The target was a HEAT repeat domain-containing protein.

Target sequence: MHTPADHLELARTENDGRVLHRLVRSPYPFVWQALAANPHTPPAALLELSAARDSAWNDNRLLRLLAEHPRADRTVLRAVLDATAAVLAEGERPYAAVLALAGREELEAGEVERLGTLRGASARLRGLLARRLDSRAPDRA

Starting minibinder: SSAEELLALALEELEEMLAEYLAAKKRDDDDDDDDDDYGEYEFVDDNGHASGAKLLKVMSEHLESNVKRFVEQ

The predicted pose of the binder on its target:
């Protein structure tokens, strides 16, 4: 029998991508977050996690972790971008996820800049976003 | 037990939410507002000031979700 703590420990310590991918079916947001933080979690699992929803707190944390994941490819990052846009459109404030996406060179600056045009985005967010996007390009040869 | 594990995790998450709110409140008191140190969630009002009402709303929603899981176990 596997407890929630067993799922969490496995999500945190496992390095076999097939095992990690199966853990996406766990019903616990803290397991999803551990998977999104595990560097061995495969892109296919990350993509599935980008659609997971629970609460504003858990959703924001998960989207930020996915945006920062070392194995998140352009497909995953596009899915995270779209999910973050949807959350902004609902009036939530997933600003950590927005700013994390701005640091990913796999996404074009214009794709991320679009997030600043959405209903949840404030003038402060647009300024932070512009500064983050501006700082990534000149130093990235 | 599963219930005790879920409660412990829920308490840790509430502590994190409080820490994020207090960080937002500290930023209200400081002139340094051009950094990239936003936390997991923004507990602020439309003007960017720390919002206890937003904190309580998010905590309440989160607790309701965890209670539902507790009952299902």
């Amino acid at each position: 029998m596997h407890t929630p703590a067993d799922h969490l420990e496995l999500a945190r310590t496992e390095n076999d991508g097939r095992v990690l991918h199966r853990l996406v079916r766990s019903p616990y947001p803290f397991v999803w977050q551990a998977l999104a933080a595990n560097p061995h979690t495969p892109p296919a699992a990350l993509l599935e996690l980008s659609a997971a929803r629970d609460s504003a707190w858990n959703d924001n944390r998960l989207l930020r972790l996915l945006a920062e994941h070392p194995r998140a490819d352009r497909t995953v990052l596009r899915a995270v971008l779209d999910a973050t846009a949807a959350v902004l459109a609902e009036g939530e404030r997933p600003y950590a996820a927005v700013l994390a996406l701005a640091g990913r060179e796999e996404l074009e600056a214009g794709e991320v800049e679009r997030l600043g045009t959405l209903r949840g985005a404030s003038a402060r967010l647009r300024g932070l976003l512009a500064r983050r996007l501006d700082s990534r390009a000149p130093d990235r040869a | 037990s599963s219930a005790e594990e879920l409660l412990a995790l829920a308490l840790e998450e509430l502590e994190e939410m409080l820490a994020e709110y207090l960080a937002a409140k500290k930023r209200d008191d400081d002139d340094d507002d051009d950094d990239d140190d936003y936390g997991e969630y923004e507990f602020v009002d439309d003007n960017g000031h720390a919002s206890g009402a937003k904190l309580l709303k998010v905590m309440s929603e989160h607790l309701e979700s965890n209670v539902k899981r507790f009952v299902e176990q």

Every structure and binding outcome described here was computed rather than measured.

The first round put tryptophan in place of Glu61, a residue of the binder's second helix that lay against target Ser55. Judged against the starting design, the variant's predicted hold was far looser, so the start remained the running best. No reliable binding arrangement emerged, perhaps because the rigid indole was too bulky for this spot.

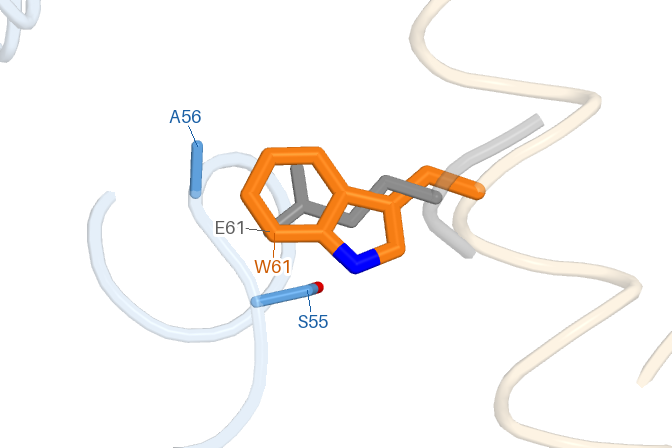
Tryptophan in place of Glu61, with the old side chain gray, the new one orange, and target Ser55 and Ala56 blue. Each close-up shows one of several predicted models, with close polar atoms joined by dashes; the text counts only contacts that most of the models share.

Round two tried alanine in place of Ser2, which grazed target Thr3 and Pro4 from the start of the first helix. If tested, this variant would be expected to come out level with the running best, and it was not kept. Alanine only brushed target Pro4, suggesting that the hydroxyl had contributed little.

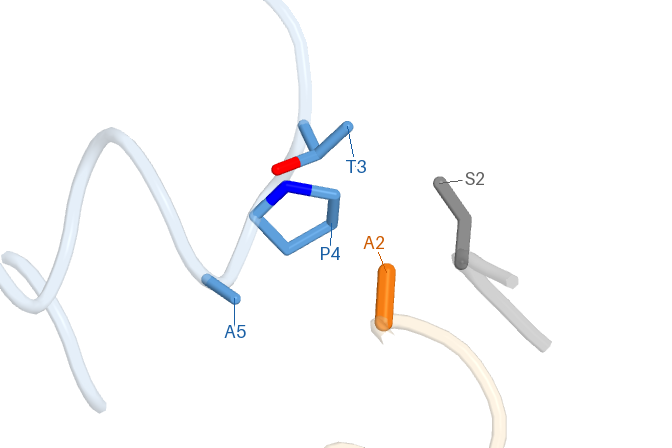
Alanine in place of Ser2, with target Thr3, Pro4 and Ala5.

Round three put tryptophan in place of Glu16, a first-helix residue that rested on target Trp57 and formed a salt bridge with target Arg61. Our calculations indicated that this disfavored complex formation, and glutamate stayed. The tryptophan touched both partners and binder Glu13 gained polar bonds to both, while binder His62 lost its hydrogen bond to target Ser55. The new contacts apparently did not make up for that bond and the original charge pair.

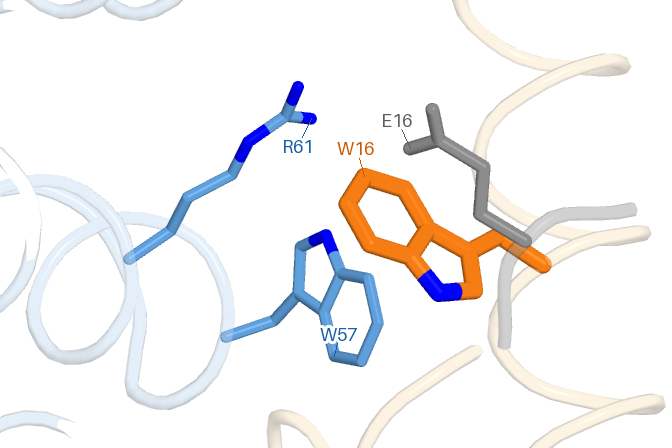
Tryptophan in place of Glu16, with target Trp57 and Arg61.

Round four introduced proline in place of Glu61, beside target Ser55. The variant was predicted to perform far worse than the running best and was dropped. It could not be placed on the target with confidence. Proline lacks the backbone hydrogen that helical bonding requires, so it probably disrupted the second helix.

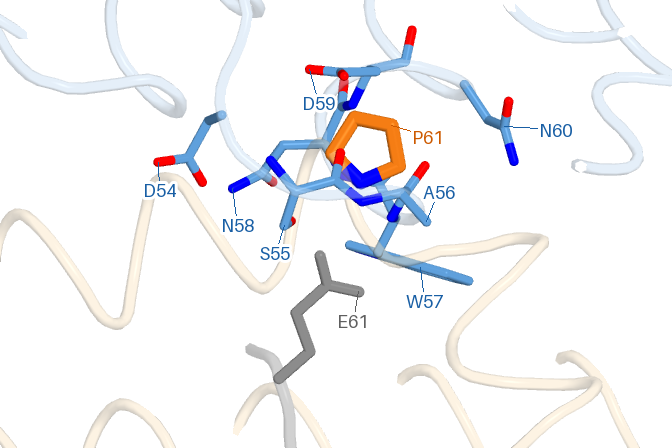
Proline in place of Glu61, overlaid on the earlier design's pose, with target residues Asp54 through Asn60.

Round five tried aspartate in place of Glu42, which leaned on target Tyr95 from the binder's long loop. The modelled hold was neither firmer nor looser than that of the running best, which stood. Aspartate kept that contact and added a salt bridge to target Arg93. Other changes may have offset the gain: binder Lys54 came near the same positive arginine, and binder Tyr41 and His62 lost hydrogen bonds.

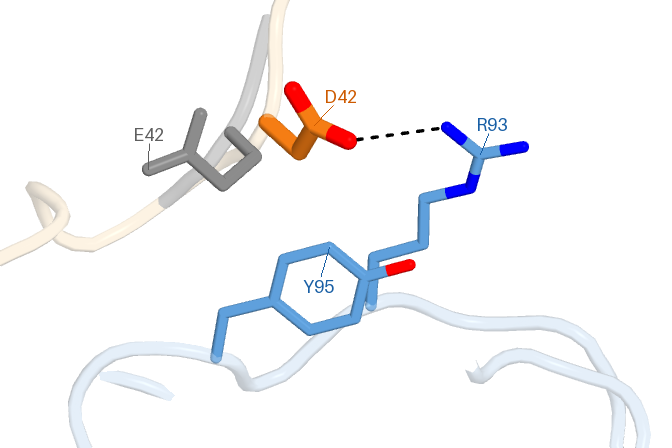
Aspartate in place of Glu42, with target Arg93 and Tyr95.

Round six put glutamine in place of Asp36, a loop residue salt-bridged to target Arg132. In a test, the variant would be expected to match the running best, and it was set aside. Glutamine gave up the bridge and merely skimmed target Leu128, while binder Arg69 gained contacts with target Trp32 and Arg53. The bridge seemed dispensable, or at least replaceable.

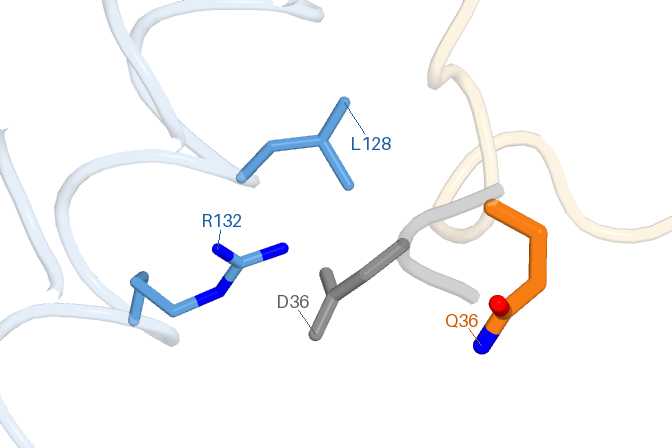
Glutamine in place of Asp36, with target Leu128 and Arg132.

Round seven tried glutamine in place of Glu61, the neighbor of target Ser55. Our calculations indicated that this was neutral toward complex formation, so it was not adopted. Glutamine stayed against the serine and hydrogen-bonded to the backbone of target Ala56. Shape and helix compatibility probably mattered more here than charge.

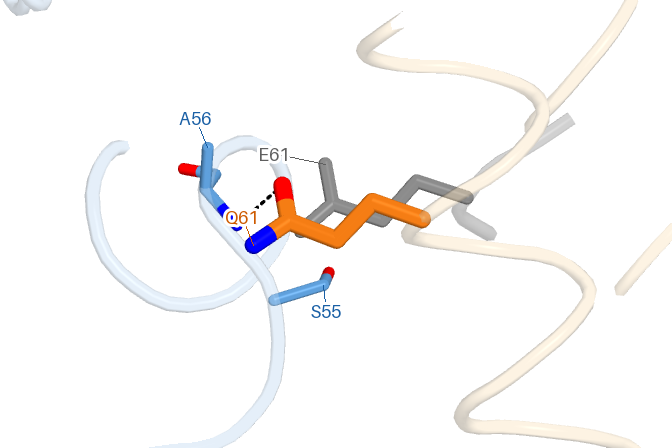
Glutamine in place of Glu61, with target Ser55 and Ala56.

Round eight put threonine in place of Asp46, the loop's salt-bridge partner for target Arg93. Against the target, the variant was predicted to perform worse than the running best, and aspartate was retained. Its placement was too uncertain to read contacts from, but loss of the charge pair was a plausible cause.

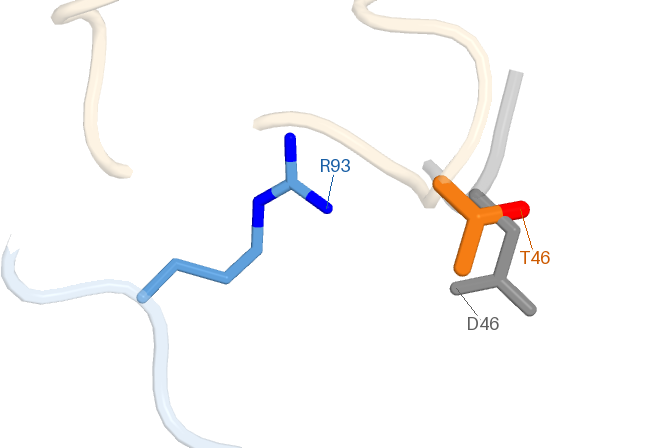
Threonine in place of Asp46, with target Arg93.

Round nine introduced leucine in place of Asp45, a loop residue in only glancing contact with target Arg93. Judged against the running best, the computed hold was far looser, and the substitution was discarded. No dependable complex was modelled. So faint a contact could not explain the loss; the aspartate may instead have helped shape the loop.

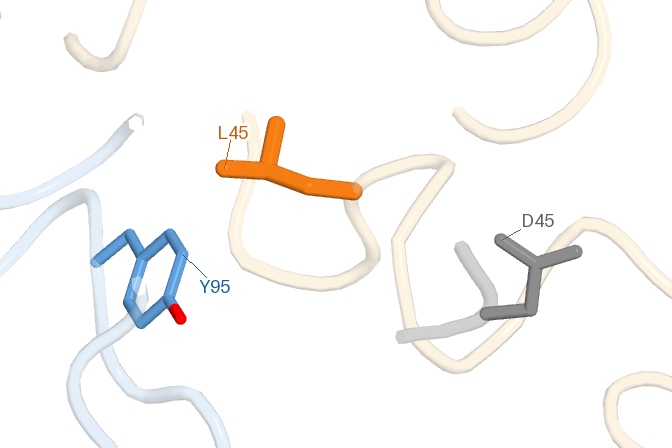
Leucine in place of Asp45, overlaid on the earlier design's pose, with target Tyr95.

Round ten tried methionine in place of Tyr38, a loop residue that lay against target Arg124 and Leu128 and hydrogen-bonded to the arginine. If tested, it would be expected to finish level with the running best, so tyrosine stayed. Methionine touched both and reached target Tyr95 and Leu99, while binder Glu42 gained a salt bridge to target Arg124. These gains may have balanced the lost hydrogen bond.

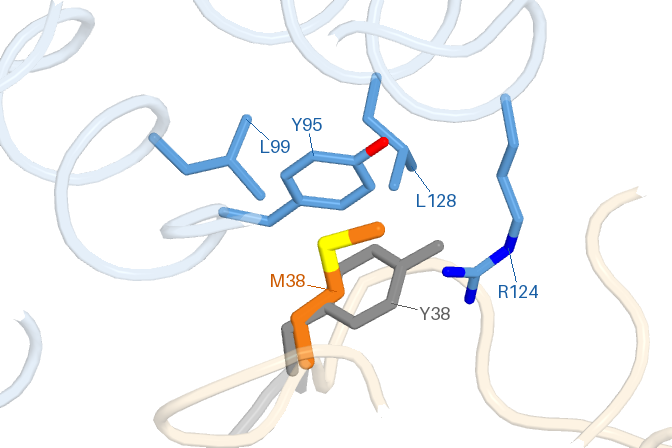
Methionine in place of Tyr38, with target Tyr95, Leu99, Arg124 and Leu128.

Round eleven put glutamate in place of Asp45, which only just reached target Arg93. Our calculations indicated that this strongly disfavored complex formation, and it was rejected. The binder found no trustworthy position on the target. Since the charge was unchanged, the loop probably depended on aspartate's shorter side chain, which often stabilizes turns by bonding to nearby backbone.

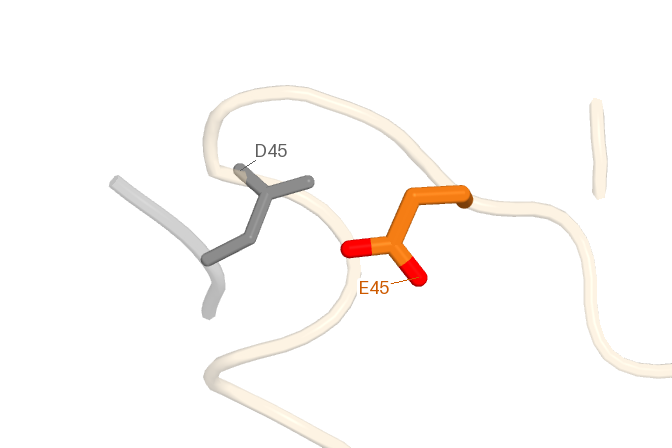
Glutamate in place of Asp45, overlaid on the earlier design's pose, with no target residue near enough to draw.

Round twelve introduced tyrosine in place of Leu9, which sat against target Phe30 from the first helix. The variant was predicted to perform better than the running best and replaced it. Tyrosine kept that contact and reached target Leu8. Binder Glu5 gained a hydrogen bond to the backbone of target Ala5, while binder Gln73 lost one to target Tyr28. The larger ring likely filled this hydrophobic patch more fully.

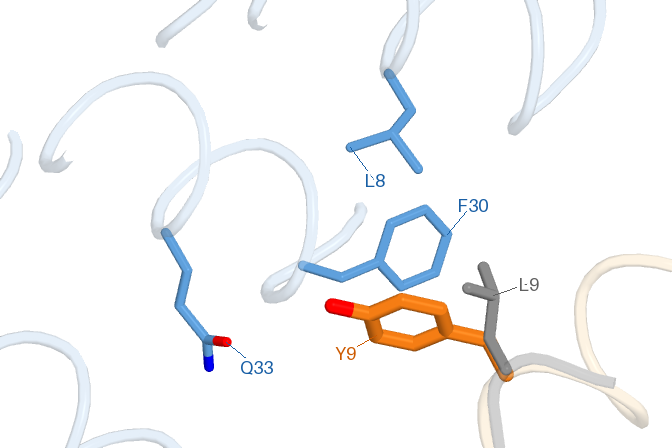
Tyrosine in place of Leu9, with target Leu8, Phe30 and Gln33.

Round thirteen tried glutamate in place of Asp35, a loop residue that now formed a salt bridge with target Arg131. The predicted hold was neither firmer nor looser, and the running best was unchanged. Glutamate preserved the bridge and also touched target Leu128, suggesting that either acid could serve.

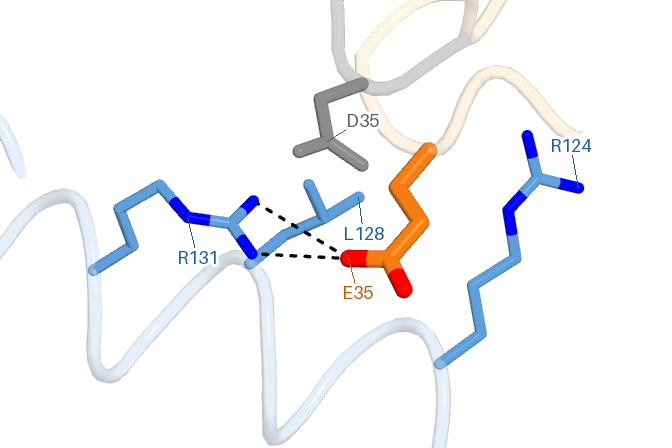
Glutamate in place of Asp35, with target Arg124, Leu128 and Arg131.

Round fourteen put phenylalanine in place of His62, a second-helix residue that touched and hydrogen-bonded to target Ser55. If tested, it would be expected to come out ahead of the running best, and it was carried forward alongside Tyr9. The ring settled against target Trp57 and Asn58. Binder Glu13 gained bonds to target Trp57 and Arg61, while binder Tyr38 exchanged target Tyr95 and Arg124 for Ala96. Nonpolar packing against the tryptophan was probably worth more than the bond to serine.

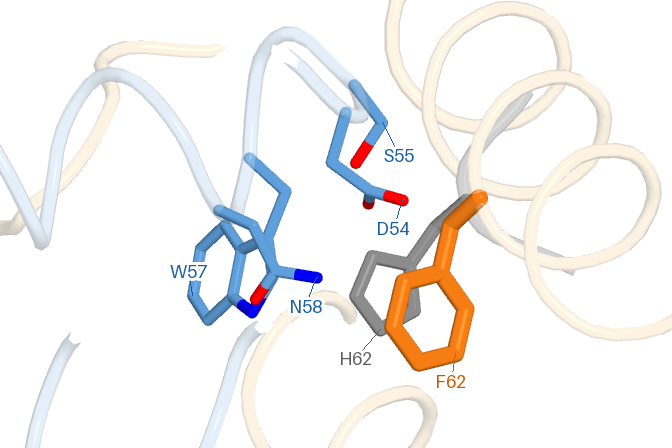
Phenylalanine in place of His62, with target Asp54, Ser55, Trp57 and Asn58.

Round fifteen tried lysine in place of Glu61, which by then both touched target Ser55 and hydrogen-bonded to the backbone of target Ala56. Our calculations indicated that the charge reversal was neutral toward complex formation, and it was not kept. Lysine scarcely met the serine, which suggested that neither the acid nor its contacts were essential.

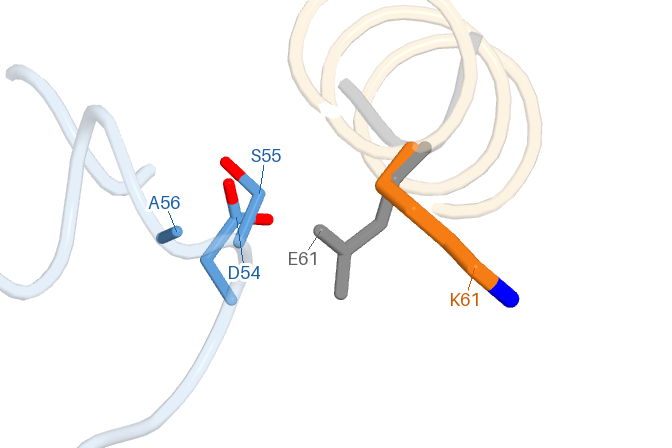
Lysine in place of Glu61, with target Asp54, Ser55 and Ala56.

Round sixteen put lysine in place of Ser65, which hydrogen-bonded to target Asp54 from the second helix. The variant was computed to perform better against the target and became the running best. Lysine lay along target Asp54 and Ser55 and hydrogen-bonded to the aspartate's backbone. No salt bridge appeared, so the benefit may have come from longer reach and added packing.

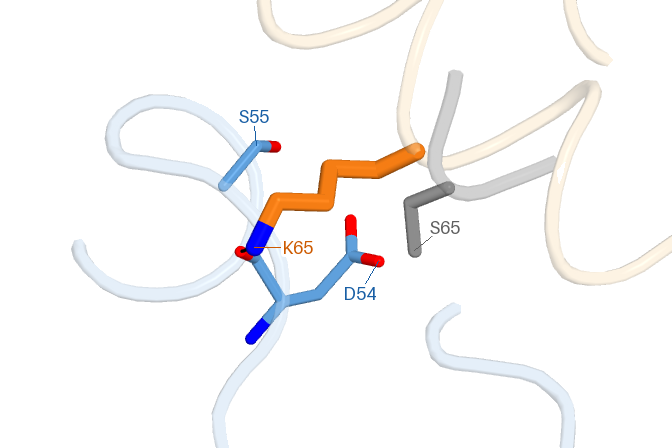
Lysine in place of Ser65, with target Asp54 and Ser55.

Round seventeen introduced proline in place of Glu5, a first-helix residue that rested on target Ala5 and hydrogen-bonded to its backbone. Judged against the running best, the predicted hold was far looser, and glutamate stayed. Proline made no lasting contact with the target and may also have distorted the start of the helix.

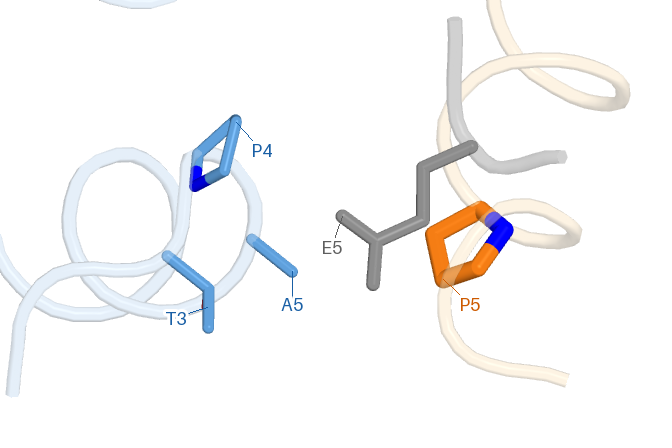
Proline in place of Glu5, with target Thr3, Pro4 and Ala5.

Round eighteen tried aspartate in place of Tyr38, whose remaining partner was target Leu128. In a test, it would be expected to draw level with the running best, and it was not adopted. Aspartate had no persistent target contact, but binder Glu40 gained backbone hydrogen bonds with target Tyr95 and Ala96. The loop seemed able to compensate for the missing ring.

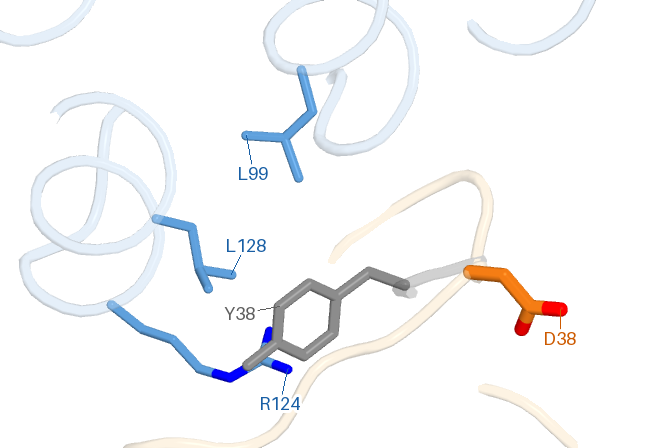
Aspartate in place of Tyr38, with target Leu99, Arg124 and Leu128.

The best design overall carried tyrosine in place of Leu9, phenylalanine in place of His62 and lysine in place of Ser65. It was predicted to bind far better than the start, with a confidently modelled interface.

Final sequence: SSAEELLAYALEELEEMLAEYLAAKKRDDDDDDDDDDYGEYEFVDDNGHASGAKLLKVMSEFLEKNVKRFVEQ

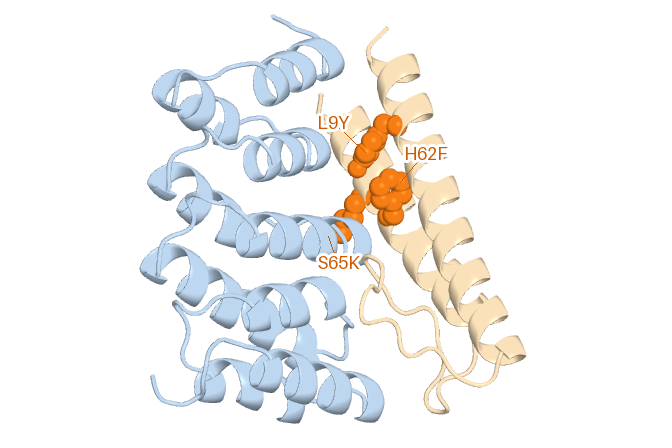
The final complex, with the target pale blue, the binder pale orange and the side chains that differ from the start as orange spheres.

Taken together, the predictions favored fuller packing from both binder helices: an aromatic ring at position 9 against target Phe30, a nonpolar aromatic at 62 against target Trp57 and Asn58, and a long hydrogen-bond donor at 65 along target Asp54 and Ser55. Target Trp57 was the hub of the modelled interface, also surrounded by binder Glu16, Met17, Glu20, Tyr41 and Phe43. The target's arginines paired with binder acids, which were preferred to the alternatives tried at position 16, facing Arg61, and position 46, facing Arg93.

Binder positions 2, 35, 36, 38 and 42 tolerated the substitutions tried without gaining from them, and position 61 accepted long, flexible polar side chains regardless of charge. The predictions argued against proline at helical positions 5 and 61, tryptophan at 16 or 61, and replacing binder Asp45, even with glutamate, although it hardly contacted the target.